User: What is the target, and where is its site?

Expert: It is an amidohydrolase family protein from Paracoccaceae, possibly a single domain. The site spans helices rich in small and hydrophobic residues, with neighbouring strands and a loop.

User: Here is the target: MSDADDLIITGGQIVTPEGVVTGDIAVKNGRIAAIGQAPGTAKRRIDAAGKYVMPGGIDPHAHIEQMSGMGVMNADTFETATRSAALGGTTSVISFAAQAKGAGLAETVADYSVRAARGAMIDYAFHITVTDTDVPDFDSELAGLIDAGNRSIKVFTTYNIQLSDAQIISTMKIARAQGGLVCVHAETDAILAEAKARLLAERNTAPH

And the starting nanobody: EVQLVESGGGLVQAGGSLRLSCVASGIISSFATMAWYRQPPGNERDWVATIIYPLTKYADSVKGRFTVSRDNAKNTLYLQMNSLEPEDTATYYCWDQYNQIWGQGTLVTVSS

How do they meet?

Expert: Every structure and effect on binding here comes from computation, not measurement. Numbering runs sequentially along each chain, without an antibody scheme.

The nanobody's CDR1 lies against target Gly144 and Asp147, CDR2 against Ala106, Glu107, Ala110 and Val114, and CDR3 against Asp123, Tyr124 and Gly149. Framework Tyr37 and Trp47 cover target Ala117. Binder Glu1 forms a salt bridge with target Arg31, as binder Lys57 does with Glu107 and Asp111.

Each design makes swaps in the parent sequence, the best nanobody so far.

User: In which direction do Phe31Thr and Tyr98Asp push predicted binding?

Expert: Sharply downward. The parent's rings rest on target Gly144 and Gly149, respectively, while the variant has no reliable placement. Glycine leaves room for broad side chains, which threonine and aspartate may fail to fill.

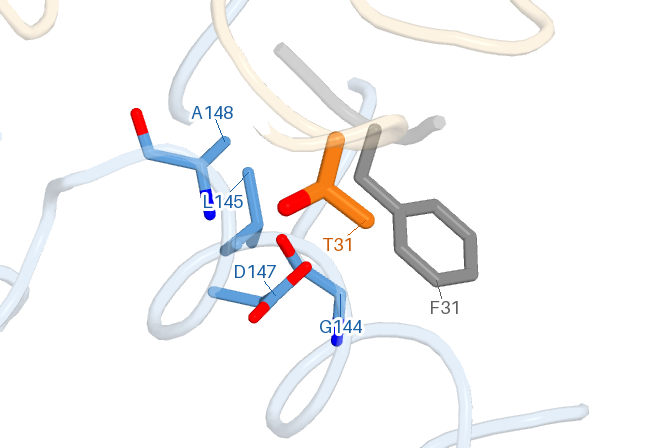
Phe31Thr overlaid on the parent's pose near Gly144 and Leu145, with the old side chain gray, the new orange and target residues blue. Dashes in these pictures mark polar contacts in a single prediction; the text follows the consensus of the predictions, so the two can differ.

User: Are Phe31Tyr and Gln97Glu a gain-of-affinity pair?

Expert: Yes, predicted affinity improves. Tyr31 keeps the ring on target Gly144 and also reaches Glu141 and Leu145. Where Gln97 only grazed the surface, Glu97 packs against and hydrogen-bonds to target Ser113 and Tyr124, whose hydroxyls suit a carboxylate. Binder Gln100 adds packing on Tyr124, though Ser29 loses its hydrogen bond to target Asp147. Either swap could be responsible, and both enter the parent sequence.

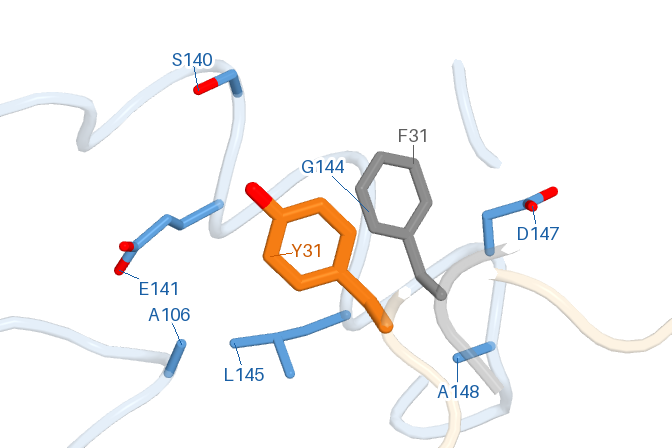
Phe31Tyr beside target Glu141, Gly144 and Leu145.

User: Would adopting Ser29Arg and Glu97Ser improve our hit?

Expert: No, it is a major predicted setback, with no dependable pose. Ser29 sits against target Ala148, where arginine may be too bulky. Serine at 97 is probably too short to bridge target Ser113 and Tyr124.

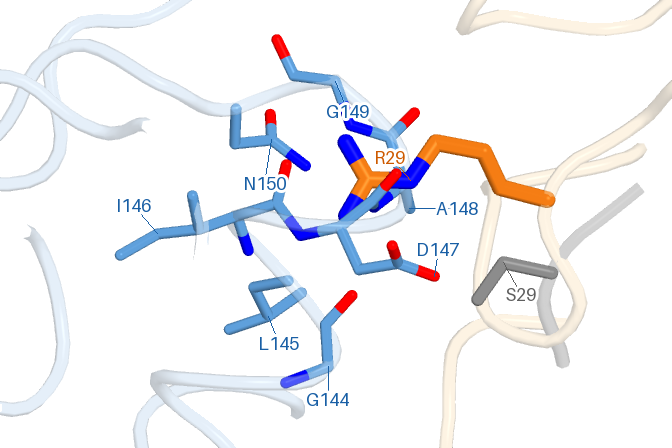
Ser29Arg overlaid on the parent's pose near target Asp147 and Ala148.

User: Which way do Leu55Lys and Tyr98Trp move binding?

Expert: Far downward in the prediction, leaving the pose uncertain. Leu55 packs against target Ala106 and Glu107, and lysine trades its branched hydrocarbon for a flexible, charged chain. Tryptophan stays aromatic but may not fit over target Gly149.

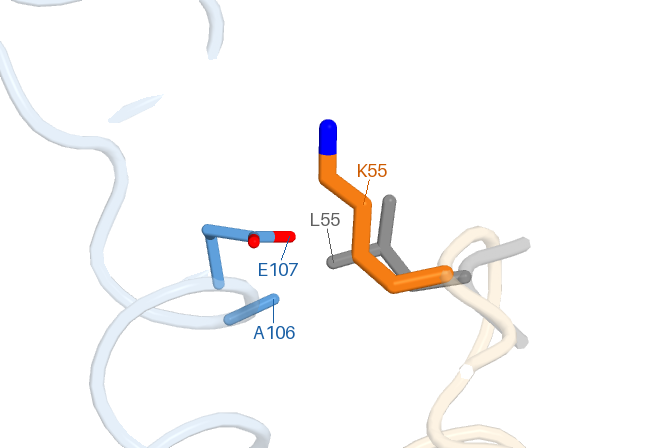
Leu55Lys beside target Ala106 and Glu107.

User: Do Tyr31Leu and Thr33Asn raise affinity?

Expert: No, predicted affinity falls steeply, and no convincing complex emerges. Leucine removes the ring lying across target Glu141, Gly144 and Leu145. Thr33 only brushes target Val109 and Ser113, so its contacts explain little.

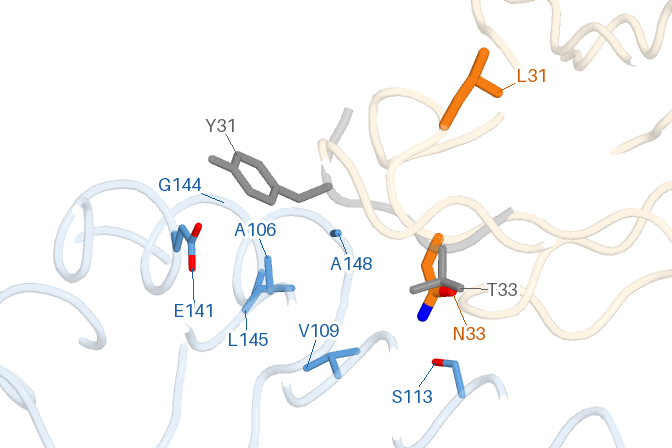
Tyr31Leu and Thr33Asn overlaid on the parent's pose near target Val109, Ser113 and Gly144.

User: Would Tyr31Ile with Leu55Ile give us a better hit?

Expert: No, a setback is predicted. Ile31 still touches target Gly144 and Leu145 but misses Glu141, while Ile55 retains leucine's contacts with target Ala106 and Glu107. That points to the shorter reach at 31, although the changed branching at 55 could contribute.

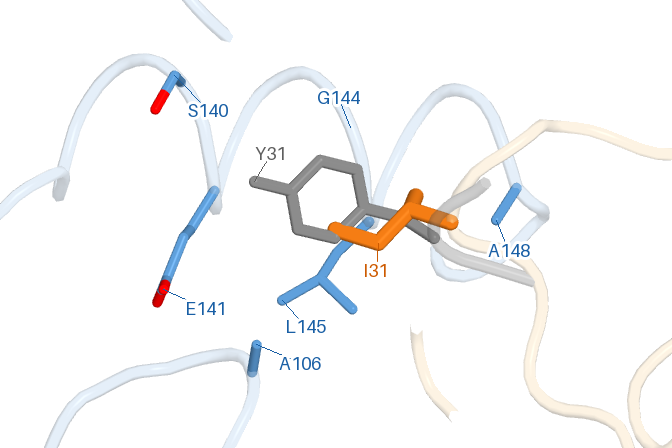
Tyr31Ile beside target Glu141, Gly144 and Leu145.

User: Where do Ser29Ala and Thr33Arg send binding?

Expert: Steeply downward, by prediction, with no trustworthy pose. Alanine merely removes a hydroxyl beside target Ala148. Arginine puts a long, charged chain where threonine skims target Val109 and Ser113, so crowding there is plausible.

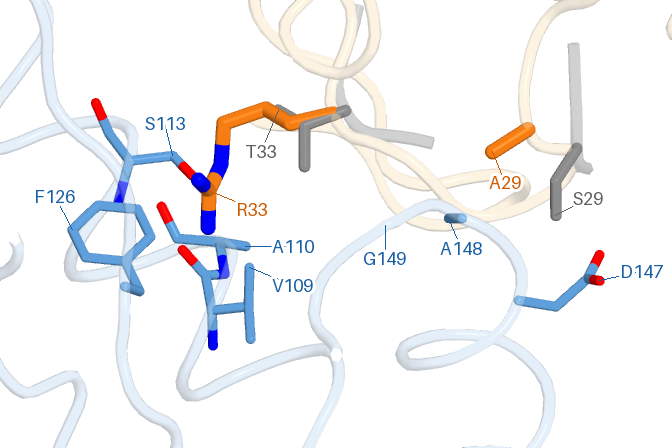
Ser29Ala and Thr33Arg overlaid on the parent's pose near target Val109, Ser113 and Ala148.

User: Is there an affinity gain from Thr33Lys and Tyr98Gln?

Expert: No, a large loss is predicted, and the nanobody finds no clear position. Lysine brings charge toward hydrophobic target Val109, while glutamine removes the flat ring from target Gly149. Either could unsettle the interface.

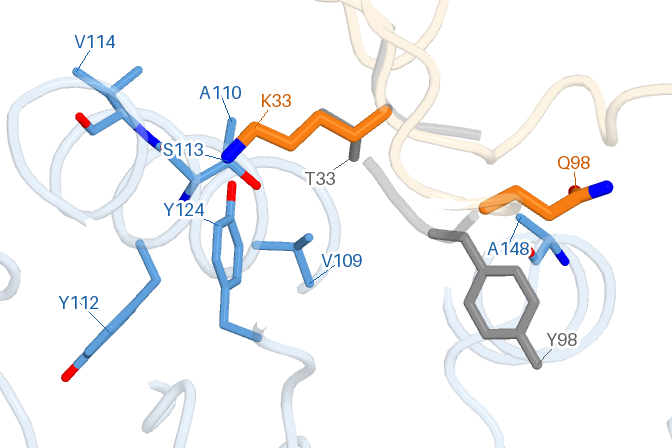
Thr33Lys and Tyr98Gln overlaid on the parent's pose near target Val109, Ser113 and Tyr124.

User: Would switching to Tyr31Leu and Glu97Asp improve the hit?

Expert: No, it is predicted to be far worse, without a credible pose. Aspartate keeps the charge but is a carbon shorter, perhaps too short for target Ser113 and Tyr124. The ring over target Gly144 also goes, so length alone cannot be blamed.

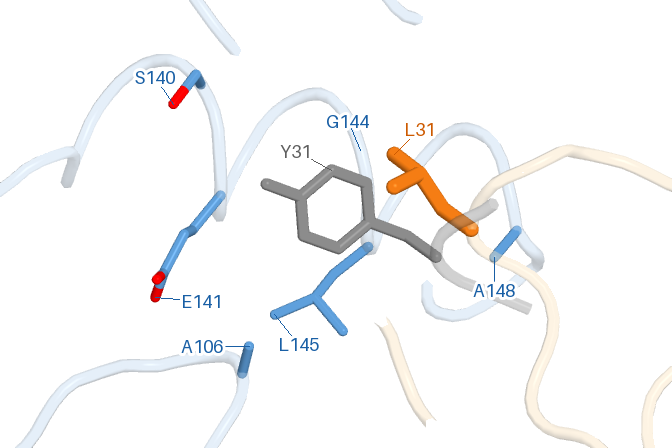
Tyr31Leu beside target Glu141, Gly144 and Leu145.

User: In which direction do Ile52Phe and Tyr98Lys push binding?

Expert: Strongly downward in the model, and the placement is unreliable. Ile52 nestles against target Val109 and Ala110, where a rigid ring may not fit. Lysine also gives up the aromatic cover on target Gly149.

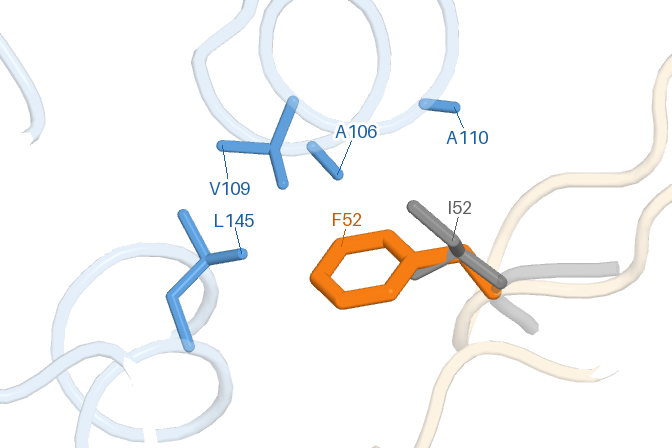
Ile52Phe beside target Val109 and Ala110.

User: Are Ile52Tyr and Leu55Ile gain-of-affinity swaps?

Expert: No, predicted affinity drops sharply, with no settled pose. Ile55 keeps its contacts with target Ala106 and Glu107 when paired with Ile31, so suspicion falls more on Tyr52, another ring in the space by target Val109 and Ala110.

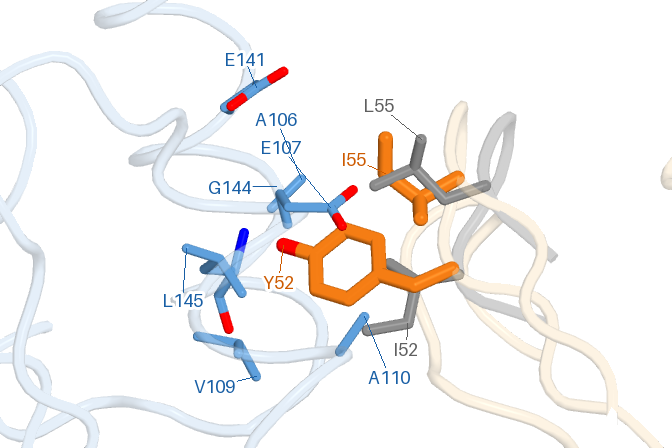
Ile52Tyr and Leu55Ile beside target Ala106, Glu107, Val109 and Ala110.

User: Would Leu55Arg with Lys57Tyr be an upgrade?

Expert: No, it is a large predicted setback. Arg55 touches target Glu107 but loses Ala106. Tyr57 preserves the packing on target Ala110 and Val114 but cannot form lysine's salt bridge to Asp111. Binder Tyr37 also loses target Ala117, and Gln100 stops packing on Tyr124, suggesting a wider shift.

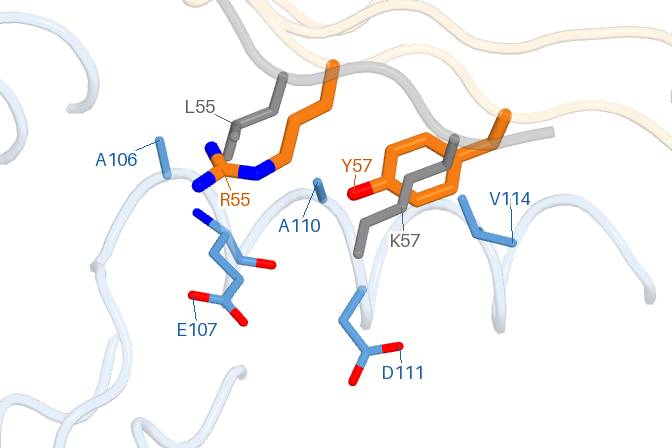
Leu55Arg and Lys57Tyr beside target Ala106, Glu107, Asp111 and Val114.

User: Which way does binding go with Lys57Arg and Glu97Phe?

Expert: Far downward, as computed, and no pose is well supported. Arginine retains the positive charge near target Asp111, but phenylalanine cannot replace the hydrogen bonds to target Ser113 and Tyr124, making it the likelier cause.

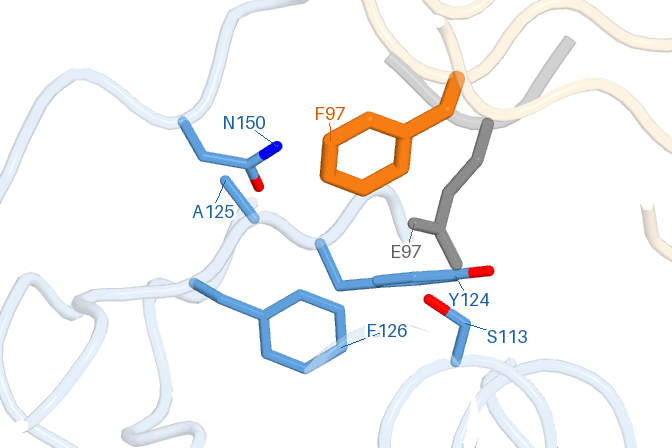
Glu97Phe beside target Ser113, Tyr124 and Phe126.

User: Do Ile52Leu and Gln100Arg increase affinity?

Expert: Yes, predicted affinity improves. Leu52 keeps target Val109 and Ala110 and adds Ala106 and Leu145, so branching farther from the backbone seems to suit this hydrophobic patch. Arg100 retains glutamine's packing on target Tyr124 and the hydrogen bond to its backbone, but loses Asp123. Binder Thr50 now meets target Val114, while Lys57 leaves Ala110. Neither swap is isolated, and both join the parent sequence.

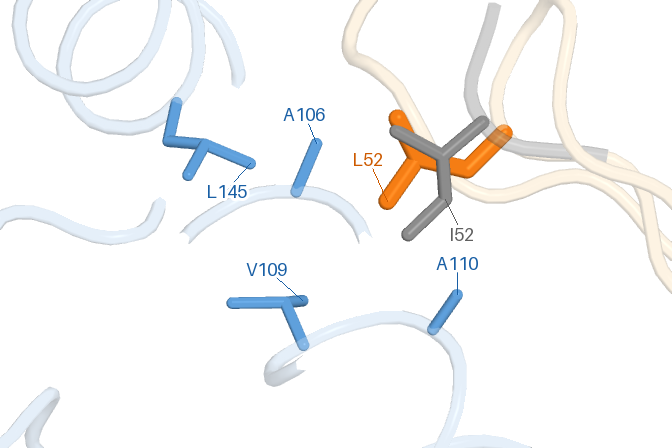
Ile52Leu beside target Ala106, Val109, Ala110 and Leu145.

User: On this parent, would Tyr31Leu and Glu97Asp improve our hit?

Expert: No, the predicted setback is again large, with no reliable pose. Leu52 and Arg100 apparently cannot compensate for losing the ring over target Gly144 and shortening the acid that reaches target Ser113 and Tyr124.

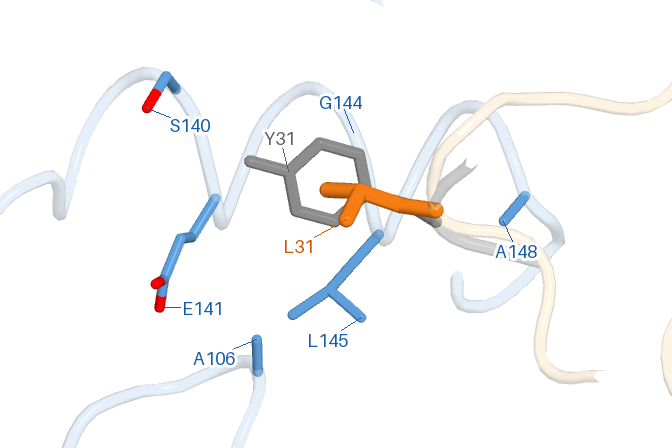
Tyr31Leu on the updated parent, beside target Glu141, Gly144 and Leu145.

User: Which design is best overall?

Expert: The one carrying Phe31Tyr, Ile52Leu, Gln97Glu and Gln100Arg: EVQLVESGGGLVQAGGSLRLSCVASGIISSYATMAWYRQPPGNERDWVATILYPLTKYADSVKGRFTVSRDNAKNTLYLQMNSLEPEDTATYYCWDEYNRIWGQGTLVTVSS

Its predicted binding is far better than the start's, though the modelled interface is only moderately certain.

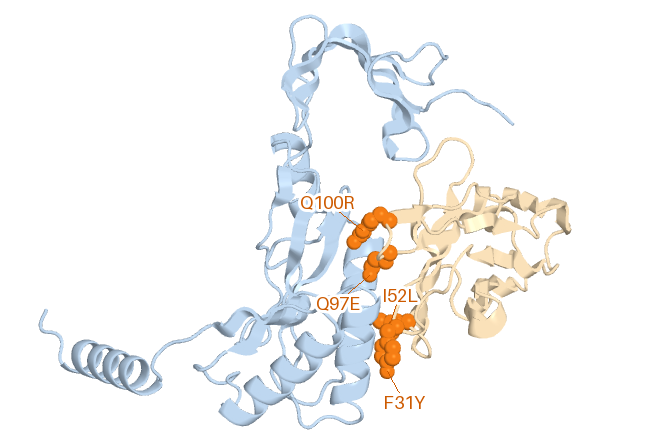
The final complex, with the target pale blue, the nanobody pale orange and side chains that differ from the start as orange spheres.

User: What does this target want from a binder?

Expert: The predictions favor tyrosine at 31 over target Glu141, Gly144 and Leu145, leucine at 52 against Ala106, Val109, Ala110 and Leu145, and glutamate at 97 to hydrogen-bond with Ser113 and Tyr124. At 100, arginine or glutamine can reach the target's Tyr124 backbone.

They also favor keeping binder Leu55 on target Ala106 and Glu107, Tyr98 on Gly149, and Lys57 on Val114, although its Asp111 salt bridge is absent from the best design. Framework Tyr37 and Trp47 cover target Ala117, and Glu1 pairs with Arg31.

Because swaps come in pairs, individual cautions are inferences. The predictions argue against losing the ring at 31, replacing Tyr98, shortening Glu97 or making it hydrophobic, and placing rings at 52, larger polar side chains at 29 or 33, or positive charges at 55.